Side-chain changes in a minibinder against a Pyrobaculum protein

The target is a nucleotidyltransferase domain-containing protein from Pyrobaculum, possibly represented here by a single domain.

Target sequence: MAIADALRSINWGRWDVEYVVLFGSAARGGAYEDVDLAVYFAGEPDLAAVAEIADAASKATGNPHVDVVVLNWDVPCALMEEIYTKGVLIYAKSRERYIDDLAKRLAICWDFEISYRKLHLLETALRAVKSRWQS

Starting binder sequence: SKYYLSPEMFETIIKLVNEYLKMRKDGVSNKKAVEHFKKALKENGISHYQLIKAVFKALLEAGENIISDEILELLKAVQ

Modelled complex:
């Protein structure tokens, strides 16, 4: 994929990042307007580094519309799942670290989905019991 | 620990996933293939974390970055 190859040509070592993932429509290989990157910083996220990464990616891909998601911050589970299950790994300081983070975050998010469904079913069942007793 | 993926466990997981895919190719229903897979995970003491880790590690080693929908649904189904 030409966009992934362009992004991989960037010297990612100039920033203190653990890994970079291309996601969104650009990762799926069809028509796209935005380049969506997810970045996990090794230390405290640095907004100057985010701006520099977006600029470097824009120059490398020739696309002025680069969005950066900082994985160190709160990210909704739906977005996290898209990044880790459908994204393309561009850079990883340690592939083992990337796989560890992926597995932990997906397991947590999927466990959340199971627990939420069970709680909703319980609430529905309790409402039915309460209604019956009050009749 | 349930977070560590030994080389032996990695091989076992890959074998089990391949068995699941072969069952599906041979016409075994999704329900039966998933239940067989879940039983095998339990018998081998494989945690959900270890399963996810092994699958994505194998995809990276093969040079593939995107999991198929079928394998993704298997990972979700075995919780």
């Amino acid at each position: 994929m030409a966009i992934a190859d362009a992004l991989r040509s960037i010297n990612w070592g100039r920033w203190d990042v653990e890994y970079v993932v291309l996601f969104g429509s650009a990762a799926r290989g069809g028509a796209y307007e935005d380049v969506d990157l997810a970045v996990y910083f090794a230390g405290e996220p640095d907004l100057a580094a985010v701006a520099e990464i977006a600029d470097a990616a824009s120059k490398a891909t020739g696309n002025p519309h680069v969005d950066v998601v900082v994985l160190n911050w709160d990210v909704p589970c739906a977005l996290m799942e898209e990044i880790y299950t459908k994204g393309v790994l561009i850079y990883a300081k340690s592939r083992e670290r990337y796989i560890d983070d992926l597995a932990k975050r997906l397991a947590i998010c999927w466990d959340f989905e199971i627990s939420y469904r069970k709680l909703h079913l319980l609430e529905t069942a309790l409402r039915a019991v309460k209604s019956r007793w009050q009749s | 620990s349930k977070y560590y993926l030994s080389p032996e466990m990695f091989e076992t997981i890959i074998k089990l996933v391949n068995e699941y895919l072969k069952m599906r190719k041979d016409g075994v229903s999704n329900k039966k293939a998933v239940e067989h897979f879940k039983k095998a995970l339990k018998e081998n003491g494989i945690s959900h974390y270890q399963l996810i880790k092994a699958v994505f590690k194998a995809l990276l080693e093969a040079g593939e970055n995107i999991i198929s929908d079928e394998i993704l649904e298997l990972l979700k189904a075995v919780q």

Every structure and outcome described here is a computational prediction, and none is a laboratory measurement.

The first design makes the mutation L72V in the binder's fourth helix, where Leu72 rests against the target's Thr85 and Trp110. When it is modeled, the complex is less stable than with the parent sequence (the best design so far, here the starting one). Valine keeps Thr85 but loses Trp110, probably because it is too short to span both. Leu72 stays.

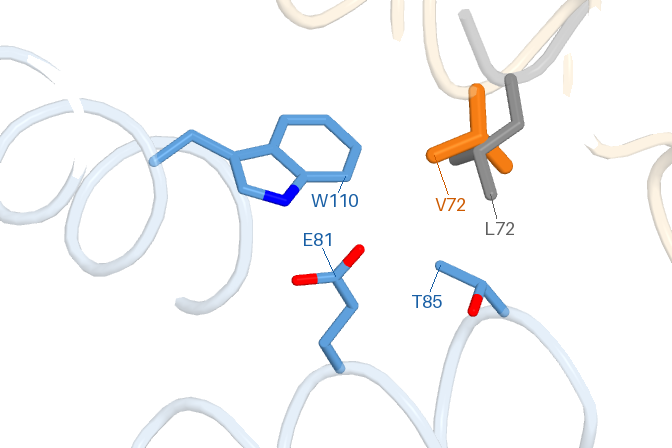
L72V beside the target's Glu81, Thr85 and Trp110, with the old side chain gray, the new one orange and the target's residues blue. Only one of the repeated predictions is pictured each time, with dashes for its possible hydrogen bonds; the discussion ignores those that don't recur across predictions.

The next design combines H48K, F56Y and L60F in the third helix. His48 grazes the target's Trp110, Phe56 lies against Thr85, Leu102 and Leu106, and Leu60 meets Leu89, Tyr98 and Ile99. Checked in silico, the combination looks like an upgrade and becomes the parent sequence. Lys48 touches the target's Ala107 and forms a salt bridge with Asp111, Tyr56 keeps Leu102 but leaves Thr85 and Leu106, and Phe60 adds Arg95 to the old leucine's partners. Charge pairing and fuller coverage of a largely nonpolar patch are both plausible reasons, but no mutation can be credited alone.

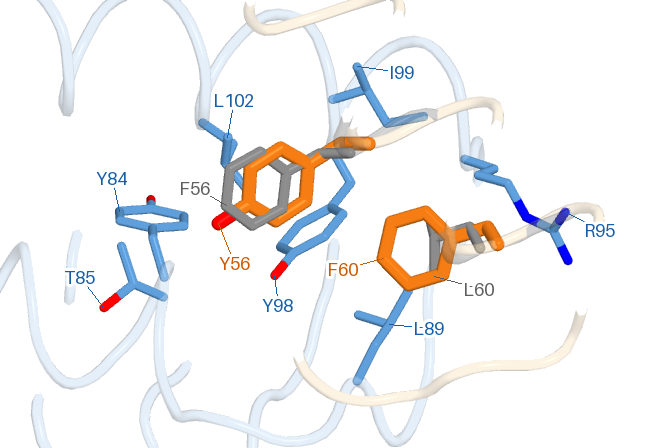
L60F and F56Y with the target's Thr85, Leu89, Arg95, Tyr98, Ile99 and Leu102.

L72F puts an aromatic ring in place of the leucine that contacts the target's Thr85 and Trp110. Its predicted effect on binding is a reduction, and it is dropped. Phenylalanine keeps both partners and reaches Glu81, but the binder's Asn65 and Ile66 lose contact with the target's Val88. The extra bulk may displace the neighboring loop, so a larger side chain need not fit better.

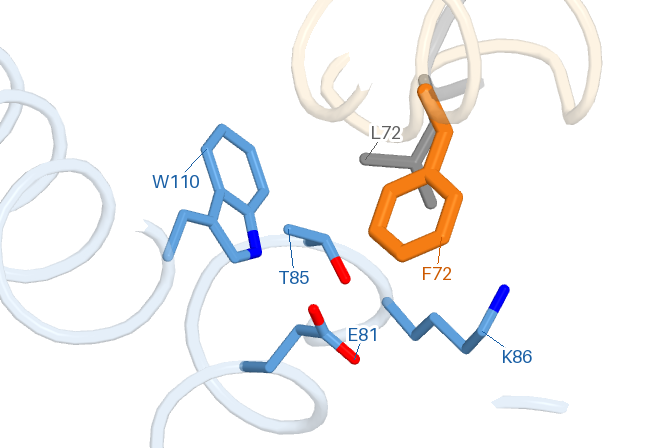
L72F with the target's Glu81, Thr85, Lys86 and Trp110.

Two reversions, K48H and Y56F, are next joined by I66E. In the parent sequence, Lys48 contacts the target's Ala107 and Asp111, Tyr56 touches Leu102, and the loop residue Ile66 lies on Lys86 and Val88. This binder is predicted to underperform the parent sequence. His48 meets Trp110 and hydrogen-bonds to Asp111, and Phe56 recovers Thr85 and Leu106, but Glu66 only brushes Lys86. Lost nonpolar contact in the loop and the lost salt bridge could each contribute, and the set is discarded.

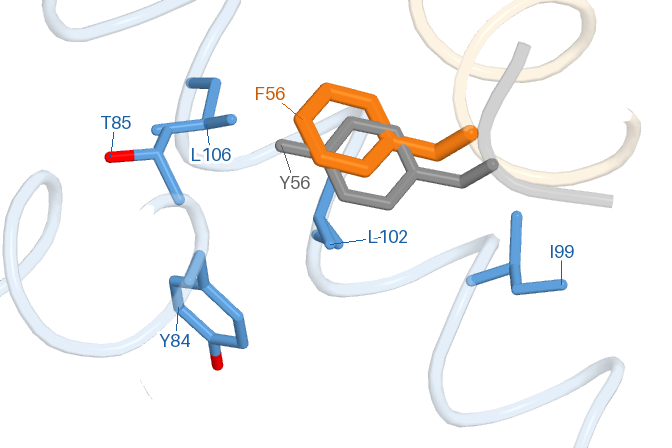
Y56F with the target's Tyr84, Thr85, Ile99, Leu102 and Leu106.

Y49E, F60W and I66L follow together. Tyr49, in the third helix, lies along the target's Lys104 and Ala107, Phe60 covers Leu89, Arg95, Tyr98 and Ile99, and Ile66 touches Lys86 and Val88. In the model, the complex is strongly destabilized, so none is kept. Glu49 loses Ala107, Trp60 loses Leu89 and Tyr98, and Leu66 loses Val88. Packing thins at every mutated site, which may explain the size of the drop.

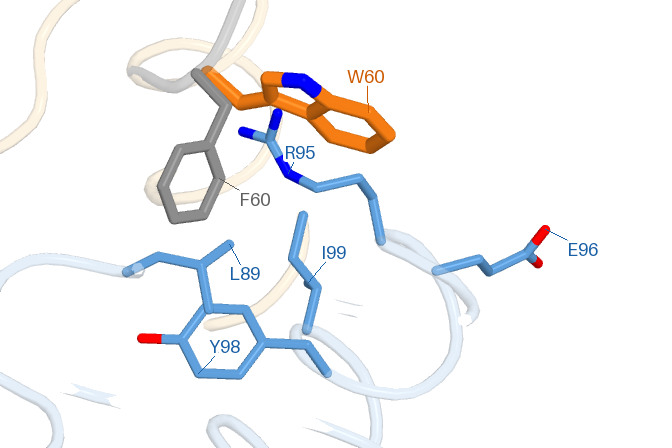
F60W with the target's Leu89, Arg95, Glu96, Tyr98 and Ile99.

K53W replaces a third-helix lysine that lies against the target's Ile99, Asp100 and Ala103 and makes a salt bridge with Asp100. Computationally, this looks like a large downgrade. Tryptophan preserves the contacts with Ile99 and Ala103 but cannot pair with the aspartate. The binder's Tyr49 gains a hydrogen bond to Asp100, which apparently does not make up for the missing charge.

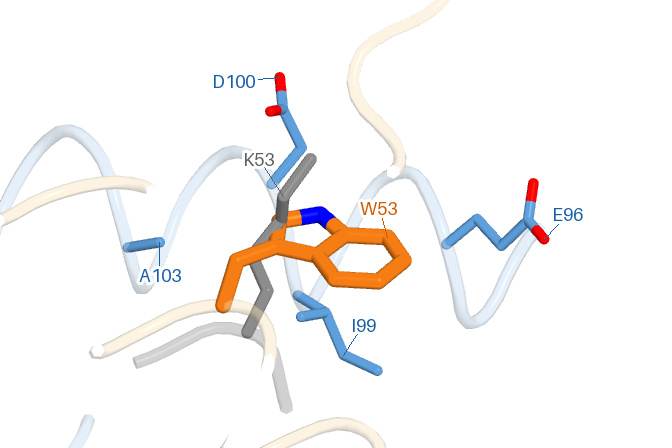
K53W with the target's Glu96, Ile99, Asp100 and Ala103.

K53L puts a smaller nonpolar residue in place of the same lysine, the partner of the target's Asp100. The computed effect on binding is again a large reduction. Leucine also keeps Ile99 and Ala103 without the salt bridge. Since side chains of such different size fare alike, the lost charge is a likelier cause than crowding, and Lys53 remains.

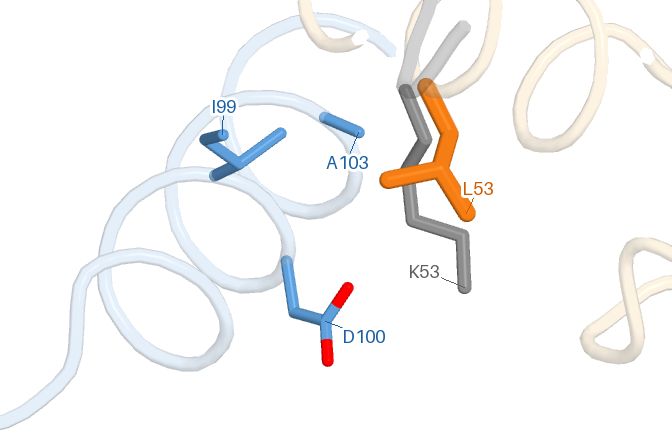
K53L with the target's Ile99, Asp100 and Ala103.

Y49N exchanges the ring lying along the target's Lys104 and Ala107 for a short amide. The resulting binder is expected to fall far short of the parent sequence, which is retained. Asn49 makes only glancing contact with Ala103 and Lys104, while the binder's Tyr3 and Lys48 lose Lys104 and Ala107, respectively. The tyrosine ring probably both covers this stretch of target helix and supports its own neighbors.

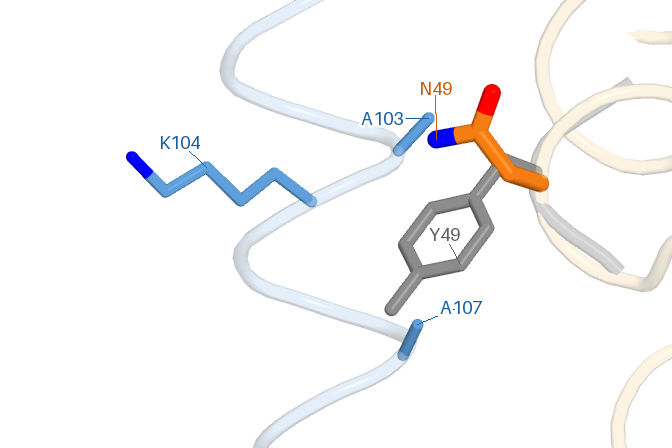
Y49N with the target's Ala103, Lys104 and Ala107.

Q79E alters the binder's last residue, which rests on the target's Trp110. When it is modeled, the complex is much less stable, and the mutation is rejected. Glu79 leaves the tryptophan and only skims Asp111 and Ile114. The two side chains are nearly the same shape, so the likely cause is the negative charge, which suits neither an aromatic surface nor a nearby aspartate.

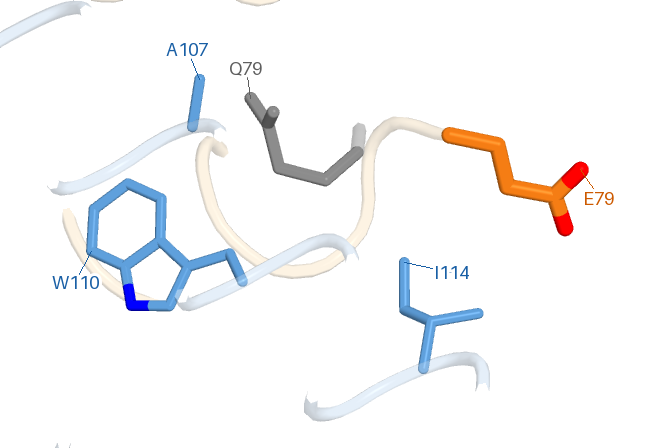
Q79E with the target's Ala107, Trp110 and Ile114.

Another design carries Y49F, L75F and Q79I. Tyr49 contacts the target's Lys104 and Ala107, while Leu75, in the fourth helix, and Gln79 both lean on Trp110. The in silico check indicates a downgrade, and the parent sequence stands. Phe75 and Ile79 still meet Trp110, whereas Phe49 trades Ala107 for Ala103 and the binder's Ile66 loses Val88. The contacts single out no cause, but added hydrophobicity brings no net benefit in this combination.

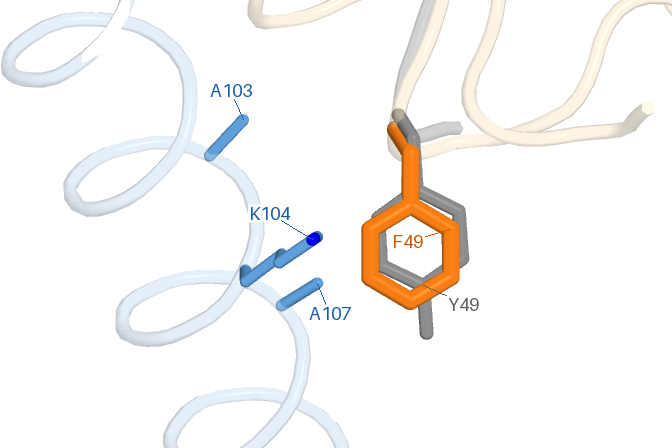
Y49F with the target's Ala103, Lys104 and Ala107.

Y49W enlarges the ring that spans the target's Lys104 and Ala107. The predicted effect is weaker binding, so Tyr49 is kept. Tryptophan holds Lys104 but misses Ala107. The penalty is smaller than with asparagine, suggesting that an aromatic ring does part of the job and that tyrosine's shape fits this surface better.

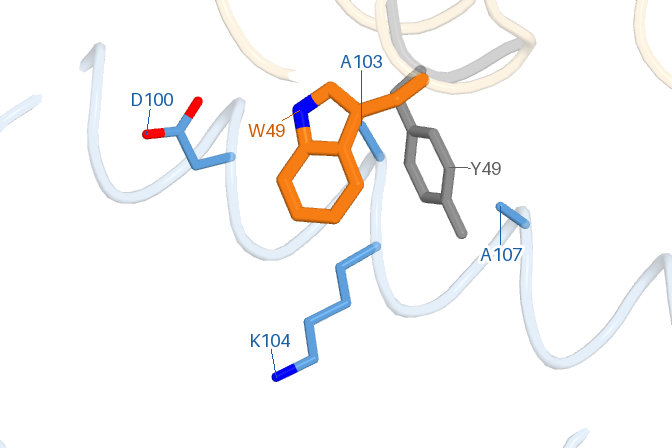
Y49W with the target's Asp100, Ala103, Lys104 and Ala107.

L72E places a charge where leucine touches the target's Thr85 and Trp110. This binder is predicted to underperform the parent sequence by a wide margin and is set aside. Glu72 keeps Thr85 and forms a salt bridge with Lys86, but it loses Trp110 and sits close to the like-charged Glu81. Repulsion and lost nonpolar contact probably outweigh the new ion pair.

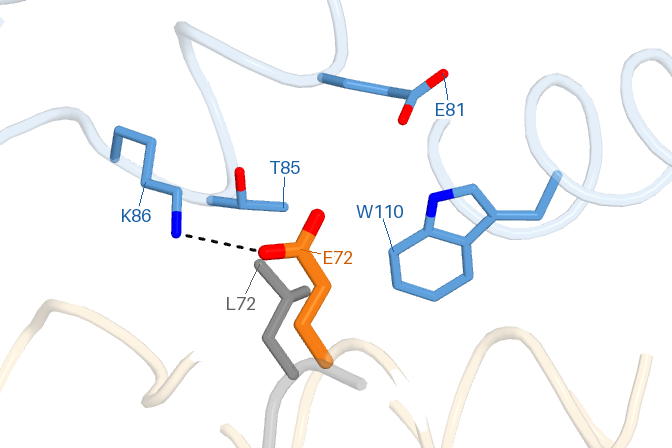
L72E with the target's Glu81, Thr85, Lys86 and Trp110.

N65D changes a loop asparagine that hydrogen-bonds to the target's Arg8 and touches Val88. In the model the complex is stabilized, and this design becomes the parent sequence. Asp65 keeps Val88 and turns the hydrogen bond into a salt bridge with Arg8. The gain most likely comes from adding a complementary charge where the shape already fits, with no other contact given up.

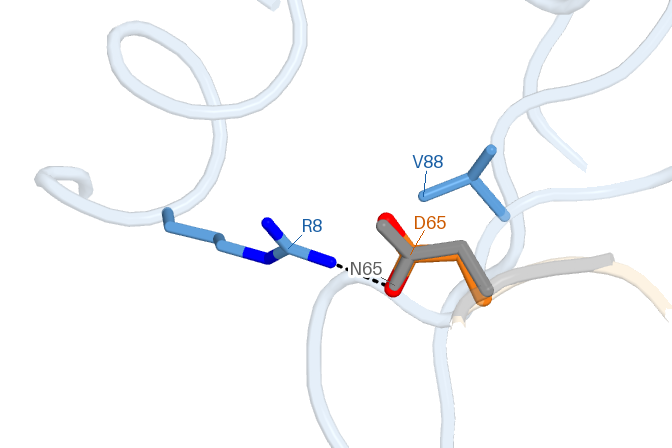
N65D with the target's Arg8 and Val88.

K48R replaces a lysine that, in the model of the new parent sequence, touches the target's Ala107 without a steady bridge to Asp111. By computation it looks like a large downgrade, and Lys48 stays. Arginine keeps Ala107 and does pair with Asp111, but the binder's Gln79 moves from Trp110 to Ile114, Tyr56 loses Ile99, and Ile66 loses Val88. The local contacts do not explain the result, though the bulkier group may shift the binder as a whole.

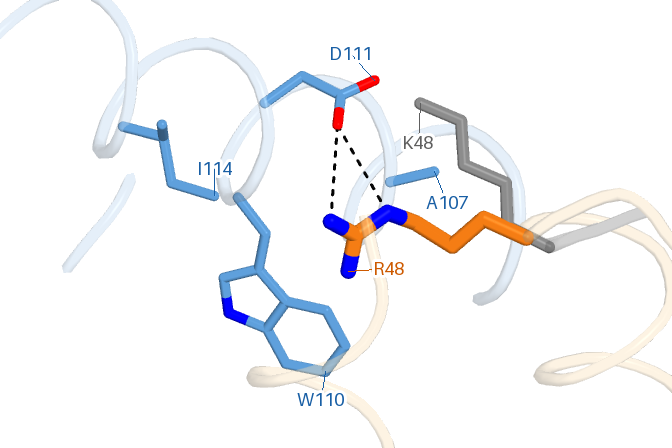
K48R with the target's Ala107, Trp110, Asp111 and Ile114.

K53R keeps the charge of the lysine that pairs with the target's Asp100 and lies on Ile99 and Ala103. Judged against the parent sequence, predicted binding is reduced, and the mutation is not adopted. Arg53 bridges both Glu96 and Asp100 and keeps Ile99, but loses Ala103. The penalty is milder than with tryptophan or leucine, consistent with charge mattering most and lysine offering the better fit.

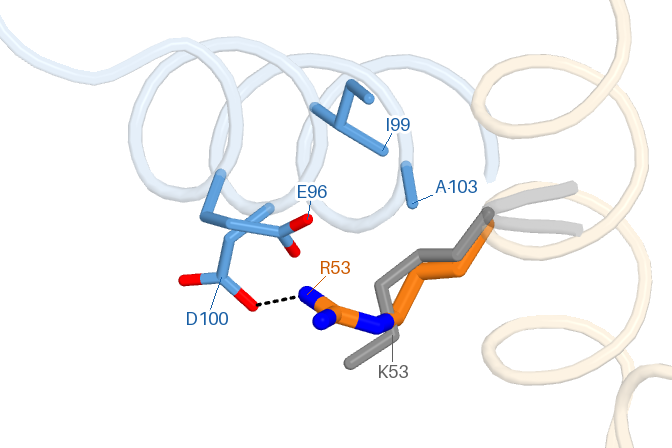
K53R with the target's Glu96, Ile99, Asp100 and Ala103.

K53R then appears with K48S and L72P. Lys48 touches the target's Ala107, Lys53 pairs with Asp100, and Leu72 meets Thr85 and Trp110. The binder is expected to be far weaker than the parent sequence, which is unchanged. Ser48 scarcely reaches Ala107, Arg53 bridges Glu96 and Asp100 while retaining Ala103, and Pro72 keeps both of leucine's partners. Proline may strain the fourth helix, since it lacks a backbone hydrogen-bond donor, but its share of the loss is not isolated.

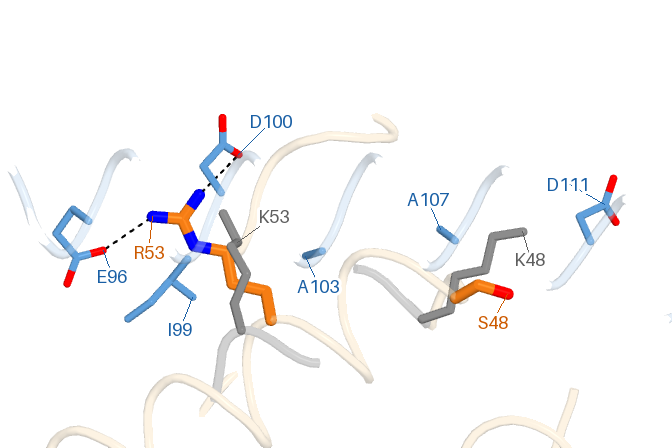
K53R and K48S with the target's Glu96, Ile99, Asp100, Ala103, Ala107 and Asp111.

Y56F, F60Q and Q79V are combined next. Tyr56 now contacts the target's Ile99 and Leu102, Phe60 covers the patch from Leu89 to Ile99, and Gln79 rests on Trp110. The modeled complex is destabilized, and the set is dropped. Phe56 regains Thr85 and Leu106 and Val79 keeps Trp110, but Gln60 only grazes the ring's former partners, and the binder's Asp65 loses its bridge to Arg8. A flexible polar chain is probably a poor substitute for the ring, although the other mutations may contribute.

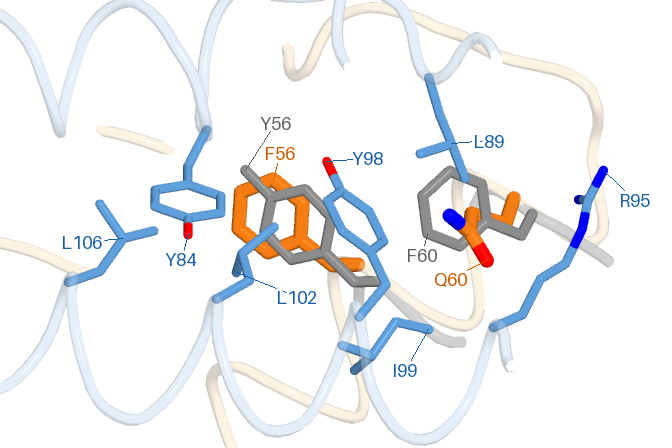
Y56F and F60Q with the target's Leu89, Arg95, Tyr98, Ile99, Leu102 and Leu106.

K48H, F60Y and I66L replace, in turn, the residues lying on the target's Ala107, on the Leu89 patch, and on Lys86 and Val88. Checked in silico, they look like a downgrade and are not carried forward. His48 moves to Trp110, Tyr60 keeps Arg95, Tyr98 and Ile99 but loses Leu89, and Leu66 adds Gly87. The hydroxyl at position 60 may be unwelcome near Leu89, though the loss of charge at position 48 could also matter.

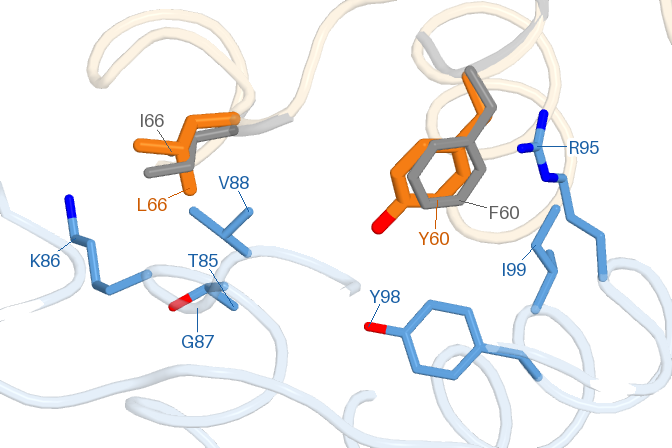
F60Y and I66L with the target's Lys86, Gly87, Val88, Arg95, Tyr98 and Ile99.

F60N, I67L and L72S alter the ring covering the target's Leu89, Arg95, Tyr98 and Ile99, a loop isoleucine that brushes Thr85, and the leucine against Thr85 and Trp110. The predicted effect on binding is a large reduction. Asn60 hydrogen-bonds to Arg95 and touches Ile99, but neither Leu67 nor Ser72 holds a lasting contact, and the binder's Asp65 loses its salt bridge with Arg8. Small polar residues at positions 60 and 72 probably leave too much nonpolar surface uncovered.

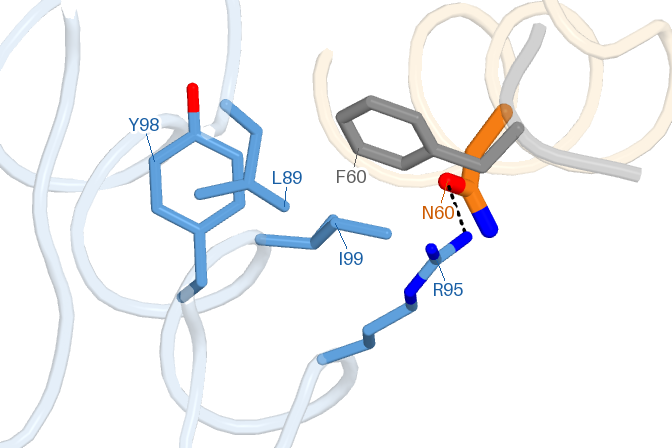
F60N with the target's Leu89, Arg95, Tyr98 and Ile99.

The best design overall therefore carries H48K, F56Y, L60F and N65D. It is predicted to bind far better than the starting sequence, with a confidently modeled interface.

Final binder sequence: SKYYLSPEMFETIIKLVNEYLKMRKDGVSNKKAVEHFKKALKENGISKYQLIKAVYKALFEAGEDIISDEILELLKAVQ

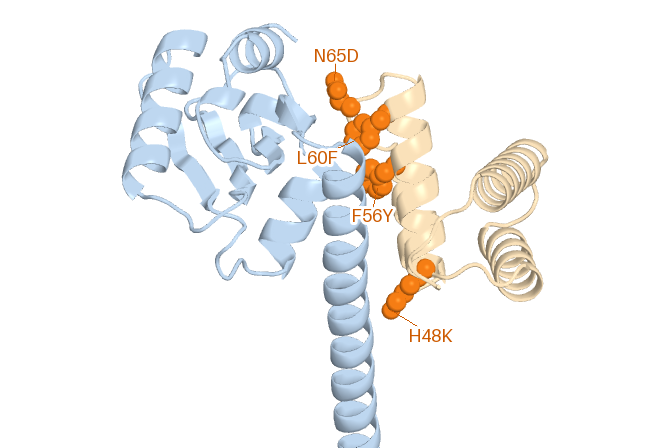
The final complex, with the target pale blue, the binder pale orange and the side chains that differ from the start shown as orange spheres.

The predictions favor a binder that covers this target's nonpolar surface with closely sized side chains. Phenylalanine at position 60 spans the target's Leu89, Arg95, Tyr98 and Ile99, with Tyr56 beside it on Ile99 and Leu102, although neither was varied alone. Position 49 favors tyrosine against Lys104 and Ala107, and position 72 favors leucine between Thr85 and Trp110. The binder's Ile52, Leu75, Lys76 and a neutral Gln79 also surround Trp110, while its Ile66 covers Lys86 and Val88.

Among charged residues, the predictions favor Lys53 opposite the target's Asp100, Asp65 opposite Arg8, and lysine over arginine at position 48. The binder's Asp69 and Lys76 also pair with Lys86 and Glu81, but were never varied. The modeled outcomes argue against acids at positions 72 and 79, nonpolar residues at 53, smaller or larger replacements at 49 and 72, and any new salt bridge that comes at the expense of existing packing.